# Fitting a minibinder to a Roadblock/LAMTOR2 domain

A leucine on one strand of our target offers a partner two things at once: a backbone to hydrogen-bond with and a greasy side chain to lean on. The target is a Roadblock/LAMTOR2 domain-containing protein from Rhodobacterales, and the partner is a 69-residue minibinder.

Target sequence: MSIVEKLDSLRAAAPGCSLAAFGDLNTRLVLRTSAARPWPQERLDELCMQAARCFASADSPGVAEHFLEEGARIDQAILLEPSEVRLFLRAPEEESDLLCVVCHSVGDFERVERLARDTVRIL

Starting binder: MSAEARRRGERLIREQRDLHSPEQVEQARFLLERGFPLVGLPNEEARRRGHPNAVNFVVLRSPAQAAAQ

Folding the sequences together gives this model.
């Protein structure tokens, strides 16, 4: 199954999901997408930039302390936008590999997160 | 989530409430109540428009936190 087919499966299973994308945090490029309506390249570039900025915010006081106590690295960020929710998830084997999922709301978030984590393992 | 992280999240929501829709505030509160630490990502566009403290709400997580759900 191709990466695009895996993204298609994620988007089909996640209600309210308008985009599933695979990208690279080092180059800040979206490499593969699944969307009902194509996104302009500028919007995809912004998505990767947002992901990088969200993960960089992990150095904030309080946040760094919280995760250091658990001995865990941050692999997920959820960005709340006015009309959508953006989930960013880093692959466990290759930290530069990024899965992006854009949904209308947080309503079924736990299911979306589980589907995203299952997908990122097989990309 | 620690009591300090919860207090910081609650303060952030309170400080940002007038800069967000009620729906956005509810979404942030929903995640905070489920134990997800909340941080603010500077909203450069809003800051250019005269809101120097404006942020977007961001939740950061680790594999250990996800597994504990």
């Amino acid at each position: 199954m191709s990466i695009v087919e895996k993204l298609d499966s994620l988007r089909a299973a996640a209600p309210g999901c308008s985009l599933a994308a695979f990208g690279d945090l080092n180059t800040r490029l979206v490499l593969r997408t699944s969307a009902a309506r194509p996104w302009p390249q500028e919007r995809l570039d912004e998505l990767c930039m947002q992901a990088a900025r969200c993960f960089a915010s992990a150095d904030s006081p309080g946040v760094a302390e919280h995760f250091l106590e658990e001995g865990a690295r941050i692999d997920q960020a959820i960005l709340l936008e006015p009309s959508e929710v953006r989930l960013f998830l880093r692959a466990p084997e290759e930290e530069s590999d990024l899965l992006c999922v854009v949904c209308h709301s947080v309503g079924d978030f736990e299911r979306v997160e589980r589907l995203a984590r299952d997908t990122v393992r097989i990309l | 989530m620690s009591a300090e992280a919860r207090r910081r999240g609650e303060r952030l929501i309170r400080e940002q409430r007038d800069l967000h829709s009620p729906e956005q505030v509810e979404q942030a509160r929903f995640l905070l109540e489920r134990g997800f630490p909340l941080v603010g990502l500077p909203n450069e566009e809003a800051r250019r428009r005269g809101h120097p403290n404006a942020v977007n709400f961001v939740v950061l997580r680790s594999p250990a936190q996800a597994a504990a759900q």

At the start, the binder's second strand pairs with the target's backbone between Asp75 and Leu80, while its second helix lies against target Pro82 and Val106. All structures and binding effects here are inferred by computation, not observed.

## The helices and the paired strand

Problem: Assuming the Q24I variant were built, would it beat the starting design at binding the target?

Solution: Most likely, yes, the prediction says. This second-helix position touches target Pro82 before and after, but nonpolar isoleucine plausibly suits the proline ring better than glutamine does. Elsewhere, binder Arg8 and Gln27 gain hydrogen bonds to target His66 and the Val106 backbone, respectively. Q24I is carried forward.

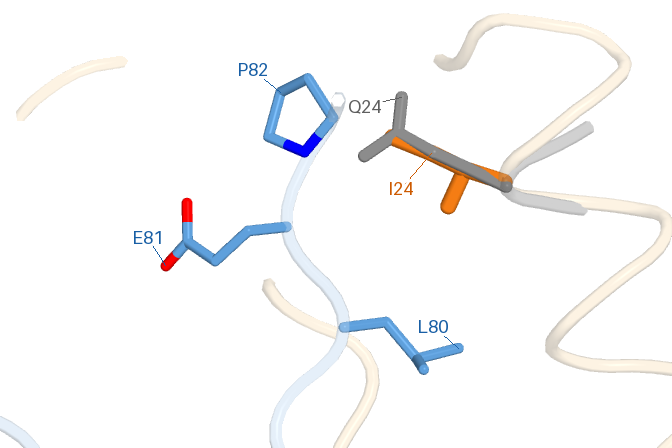
Q24I beside target Leu80, Glu81 and Pro82, with the old side chain gray, the new one orange and target residues blue. Here and below, any dashes link polar atoms that lie close in one sampled model; the text counts only contacts that most of the models share.

Problem: Does R8Q with A66L help or hurt?

Solution: It hurts predicted binding badly. In the binder's first helix, Gln8 loses arginine's hydrogen bond and packing with target His66. In the fourth helix, Ala66 rests against target Arg117, whereas the larger leucine only grazes it. Either loss could matter, and neither swap is kept.

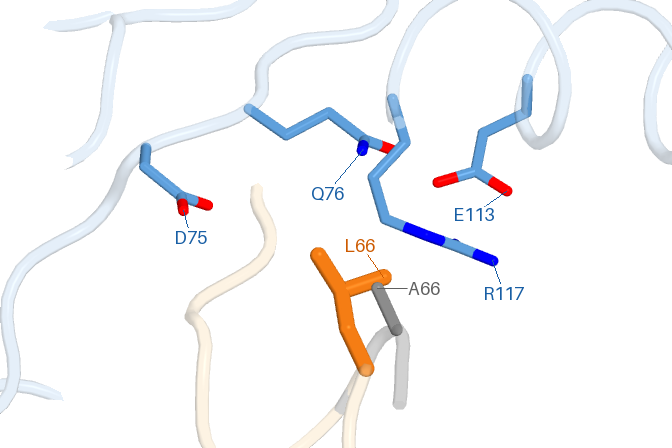
A66L with target Asp75, Gln76, Glu113 and Arg117.

Problem: Is the combination of F57H, L60M and A66L expected to enhance or reduce affinity?

Solution: It is expected to reduce it sharply. On the binder's second strand, His57 keeps the backbone bond to target Leu80 but offers that leucine a more polar ring. Binder Met60 reaches target Cys54 and gives up Ala77, while Leu66 meets target Glu113 and Arg117. Most contacts survive, so they don't readily explain the drop.

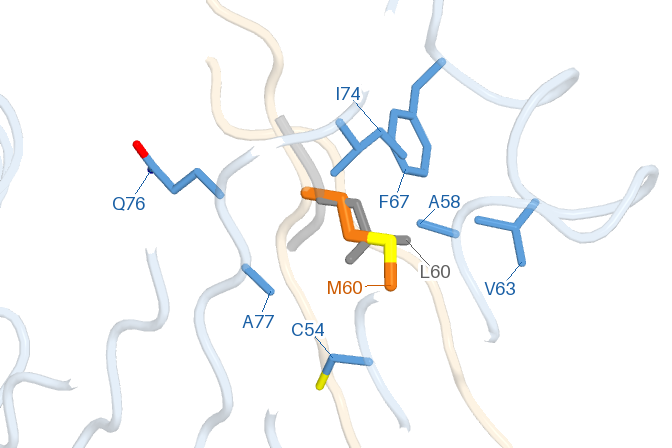
L60M among target Cys54, Ala58, Phe67, Ile74 and Ala77.

Problem: If a design with R8K, F36Y and R61Y were built, would it outbind the best design so far?

Solution: Probably not; it is predicted to fall far short. Binder Lys8 gains a salt bridge to target Glu65, and Tyr36, in a loop, hydrogen-bonds to target Glu113. On the binder's strand, Tyr61 keeps its backbone pairing but replaces arginine's salt bridge to Glu113 with a hydrogen bond. Losing that charge pair may outweigh the gains.

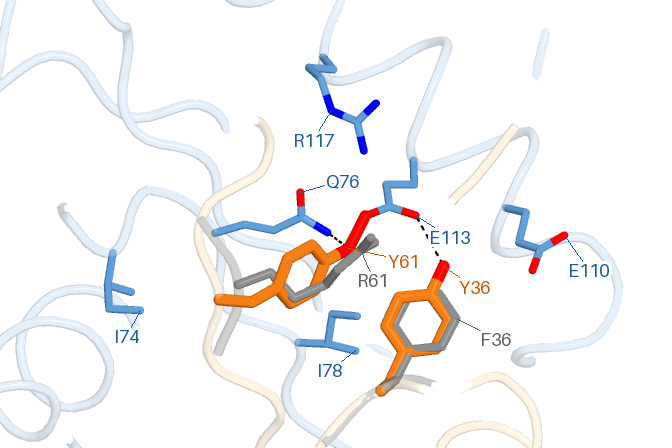
R61Y and F36Y near target Gln76, Ile78 and Glu113.

Problem: Do R8H, A28R and L31E together help or hurt?

Solution: They hurt a great deal in the model, and the binder shifts position. Its His8 lets go of target His66, and its Glu31 abandons leucine's contacts with target Leu80 and Val106, although binder Arg28 now reaches Leu80. A carboxylate is probably a poor match for that greasy patch, but the design doesn't isolate it.

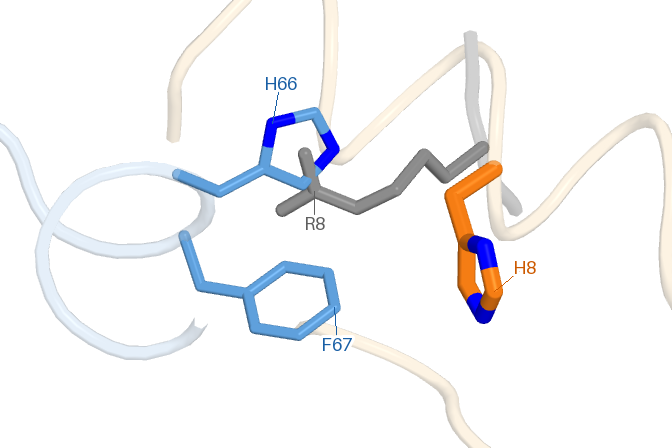
R8H near target His66 and Phe67, with the old binder laid onto the new pose.

## Around the fourth helix

Problem: Is A64P expected to enhance or reduce affinity?

Solution: It is expected to reduce it. Binder Ala64 only brushes target Glu69, and proline settles against target Arg117 instead. However, binder Arg8 and Gln27 lose their hydrogen bonds to the target. A rigid proline right after binder Pro63 may subtly change how the whole binder sits.

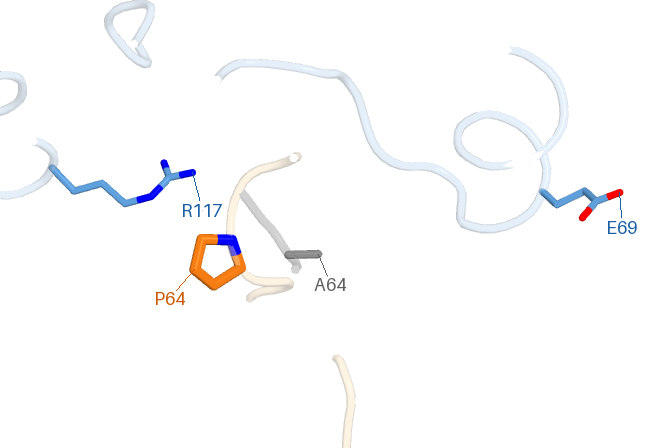
A64P with target Glu69 and Arg117.

Problem: Would a design carrying E23M, A66K and Q69K bind better than the best design so far?

Solution: Probably not; it is computed to be far weaker. Binder Met23 merely skims target Pro82. Lys66 loses alanine's contact with target Arg117, perhaps through charge repulsion, and Lys69 at the binder's tail finds no lasting partner. Q24I remains the only swap retained.

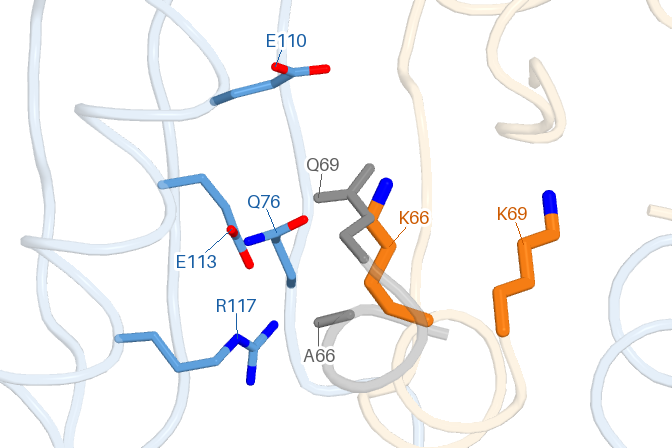
A66K and Q69K near target Glu110, Glu113 and Arg117.

## The two binder strands

Problem: Does P37Y with V59F help or hurt?

Solution: It helps predicted binding. On the binder's first strand, Pro37 has no stable contact, but tyrosine lies against Val63, His66 and Phe67 of a target helix. On the second strand, Phe59 keeps the backbone bond to target Ile78 while its side chain moves from Ile78 to Leu80. Both rings plausibly bury more nonpolar surface, and binder Arg8's hold on His66 proves dispensable here. Both swaps are kept.

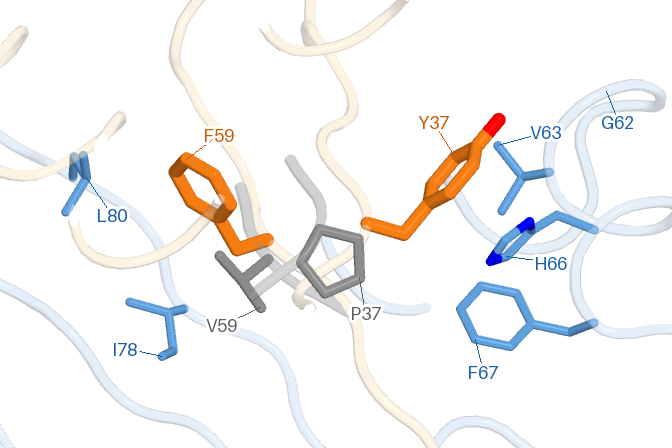
V59F and P37Y with target Val63, His66, Phe67, Ile78 and Leu80.

Problem: Should A28P, Y37K and L41P together enhance or reduce affinity?

Solution: A large reduction is expected. Binder Lys37 touches the same helix residues as tyrosine, but brings a charge to a largely nonpolar surface. Binder Pro41 loses leucine's contacts with target Arg53, Cys54 and Ser57, while Pro28 leans on target Leu80. Proline lacks a backbone NH, so these swaps may also disturb the binder's second helix and first strand.

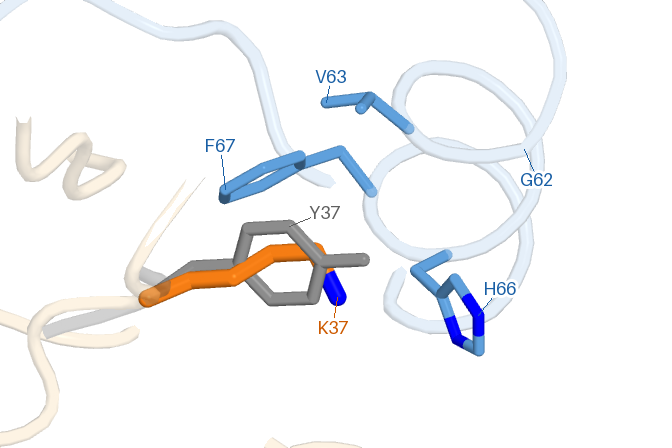
Y37K against target Gly62, Val63, His66 and Phe67.

## The second helix and the rim of the site

Problem: Assuming the H20F variant were built, would it beat the best design so far?

Solution: Probably not; predicted binding is about even. In a binder loop, His20 has no regular partner, whereas phenylalanine rests on target Glu81 and Pro82, and neighboring Ser21 gains a backbone bond to Pro82. Binder Gln27 loses its hold on target Ser105 and Val106, which may cancel the gain. The swap is not adopted.

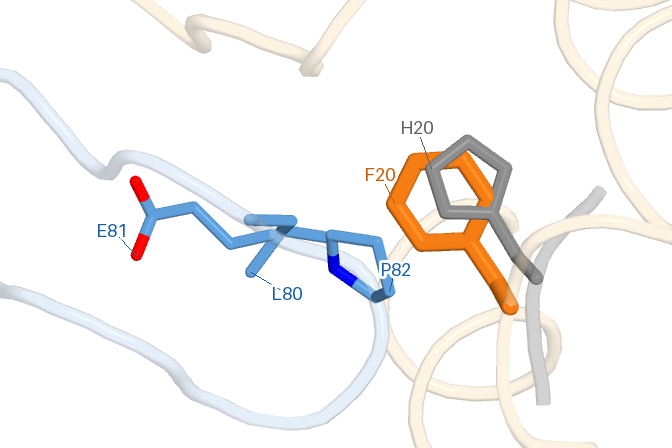
H20F near target Leu80, Glu81 and Pro82, with the old binder laid onto the new pose.

Problem: Does Q27L help or hurt?

Solution: Neither, by prediction. This second-helix position trades a hydrogen bond to the target's Val106 backbone for nonpolar packing among target Leu80, Val85, Val106 and Phe109. Binder Phe30 and Leu31 lose touch with Val106, so it looks like an even exchange, and Gln27 stays.

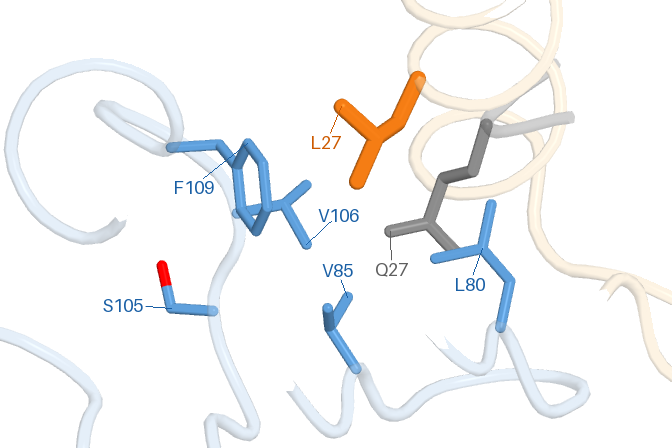
Q27L among target Leu80, Val85, Val106 and Phe109.

Problem: Is N56L expected to enhance or reduce affinity?

Solution: It is expected to do neither. On the binder's second strand, leucine turns a glancing contact with target Leu79 into proper packing. Nothing else changes, and the added contact seems too minor to matter, so Asn56 stays.

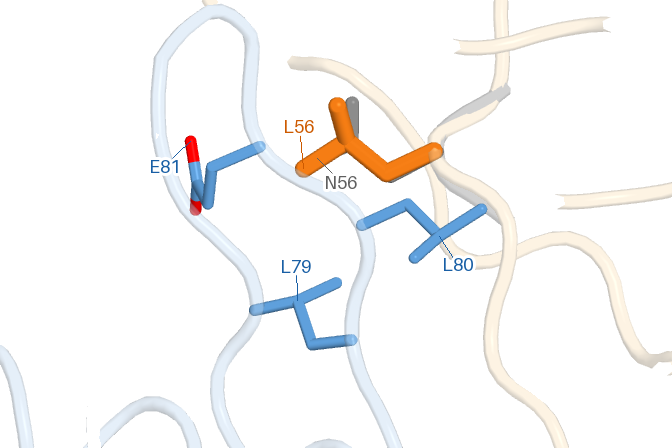
N56L beside target Leu79, Leu80 and Glu81.

Problem: If built, would the L41I variant outbind the best design so far?

Solution: Probably not; they are modelled as about equal. On the first strand, isoleucine keeps leucine's contact with target Arg53 but drops Cys54 and Ser57, suggesting that those contacts contribute little. The binder keeps Leu41.

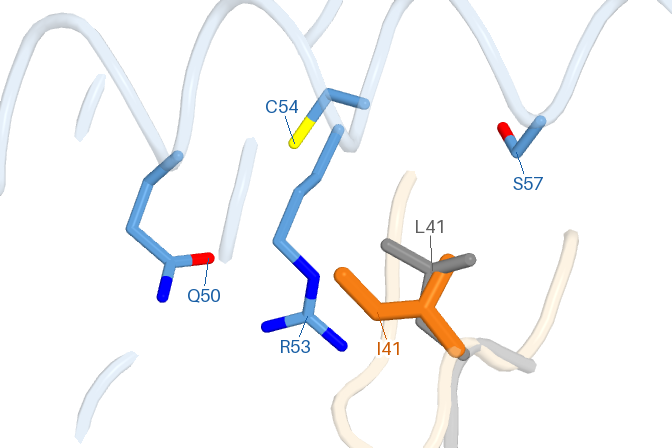
L41I with target Gln50, Arg53, Cys54 and Ser57.

Problem: Do H20F, Q27L and F36D together help or hurt?

Solution: They help computed binding, and all three are kept. Binder Phe20 covers target Glu81 and Pro82, Ser21 makes its backbone bond, and Leu27 nestles among target Val85, Val106 and Phe109. Binder Asp36 gives up phenylalanine's packing on target Gln76, Ile78 and Phe109 and sits near Glu113, a like charge. H20F and Q27L are each neutral alone, so the gain may come from their pairing or involve Asp36, whose contacts explain no benefit.

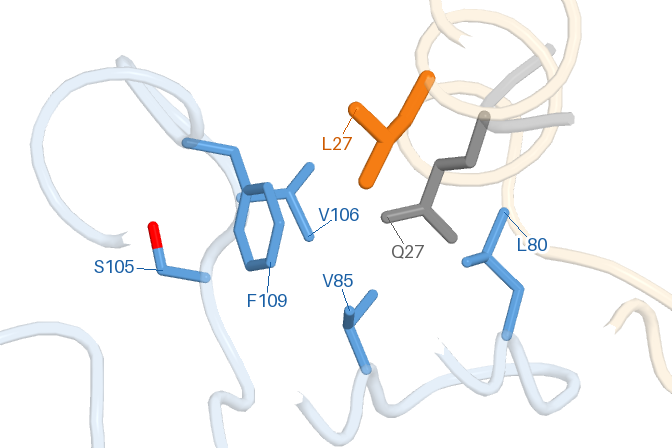
Q27L with target Val85, Ser105, Val106 and Phe109.

Problem: Is P42D expected to enhance or reduce affinity?

Solution: No real change is expected. At this first-strand position, aspartate might in principle pair with target Arg53, but like proline it only grazes it. Binder Leu41 picks up contact with that arginine, to no evident advantage. Pro42 stays.

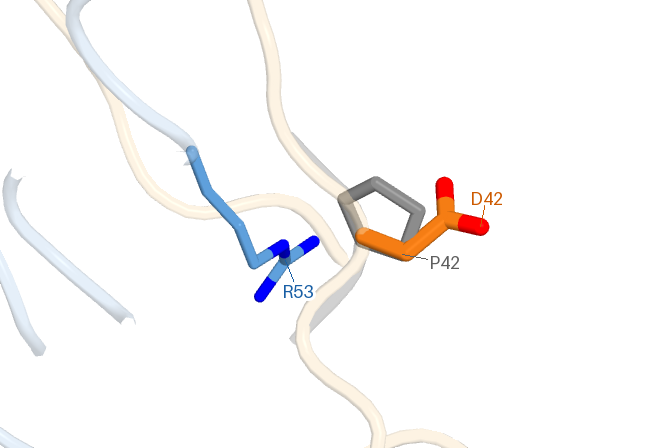
P42D beside target Arg53.

Problem: Assuming a design with V39E and F57Y were built, would it beat the best design so far?

Solution: Probably not; the prediction puts them level. Binder Glu39 exchanges valine's contact with target Ser57 for a hydrogen bond to Ser60 and packing on Val63. Binder Tyr57 preserves phenylalanine's backbone bond and packing with target Leu80. The pair seems tolerated but is not carried forward.

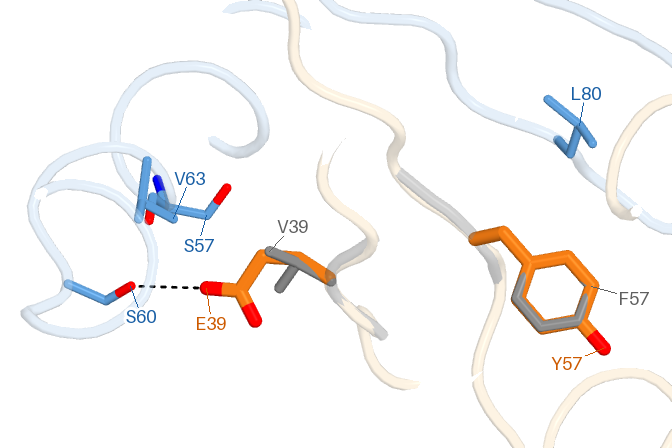
F57Y and V39E with target Ser57, Ser60, Val63 and Leu80.

## The whole interface

The best design overall carries H20F, Q24I, Q27L, F36D, P37Y and V59F. It is predicted to bind far better than the start, with a confidently modelled interface.

Final binder: MSAEARRRGERLIREQRDLFSPEIVELARFLLERGDYLVGLPNEEARRRGHPNAVNFVFLRSPAQAAAQ

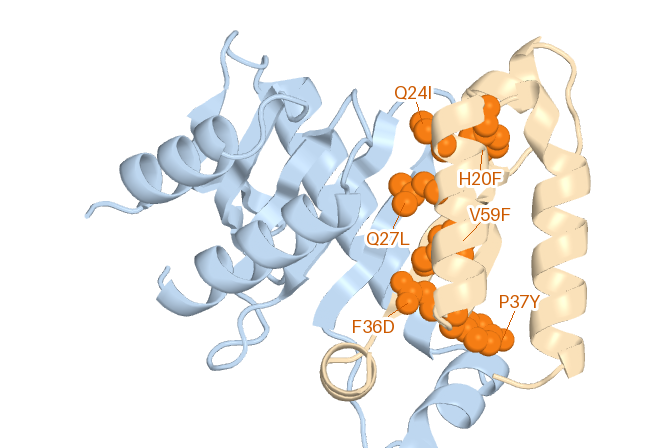
The final complex, with the target pale blue, the binder pale orange and side chains that differ from the start as orange spheres.

The predictions favor a binder strand whose positions 57, 59 and 61 pair with the target's backbone. Aromatic rings at 57 and 59 cover target Leu80, leucine at 60 fits among target Ala58, Ile74 and Ala77, and arginine at 61 answers target Glu113.

Around that strand, they favor nonpolar side chains: isoleucine at 24, phenylalanine at 20 by target Pro82, leucine at 27 by target Val106, and tyrosine at 37 against the target helix bearing Phe67. Only Q24I improves predicted binding alone; the others, like Asp36, succeed within combinations.

The predictions disfavor proline at binder position 64. On less direct evidence from combined swaps, they also argue against prolines at 28 and 41, glutamate at 31, lysine at 37, long side chains at 66, and giving up the salt bridge at 61.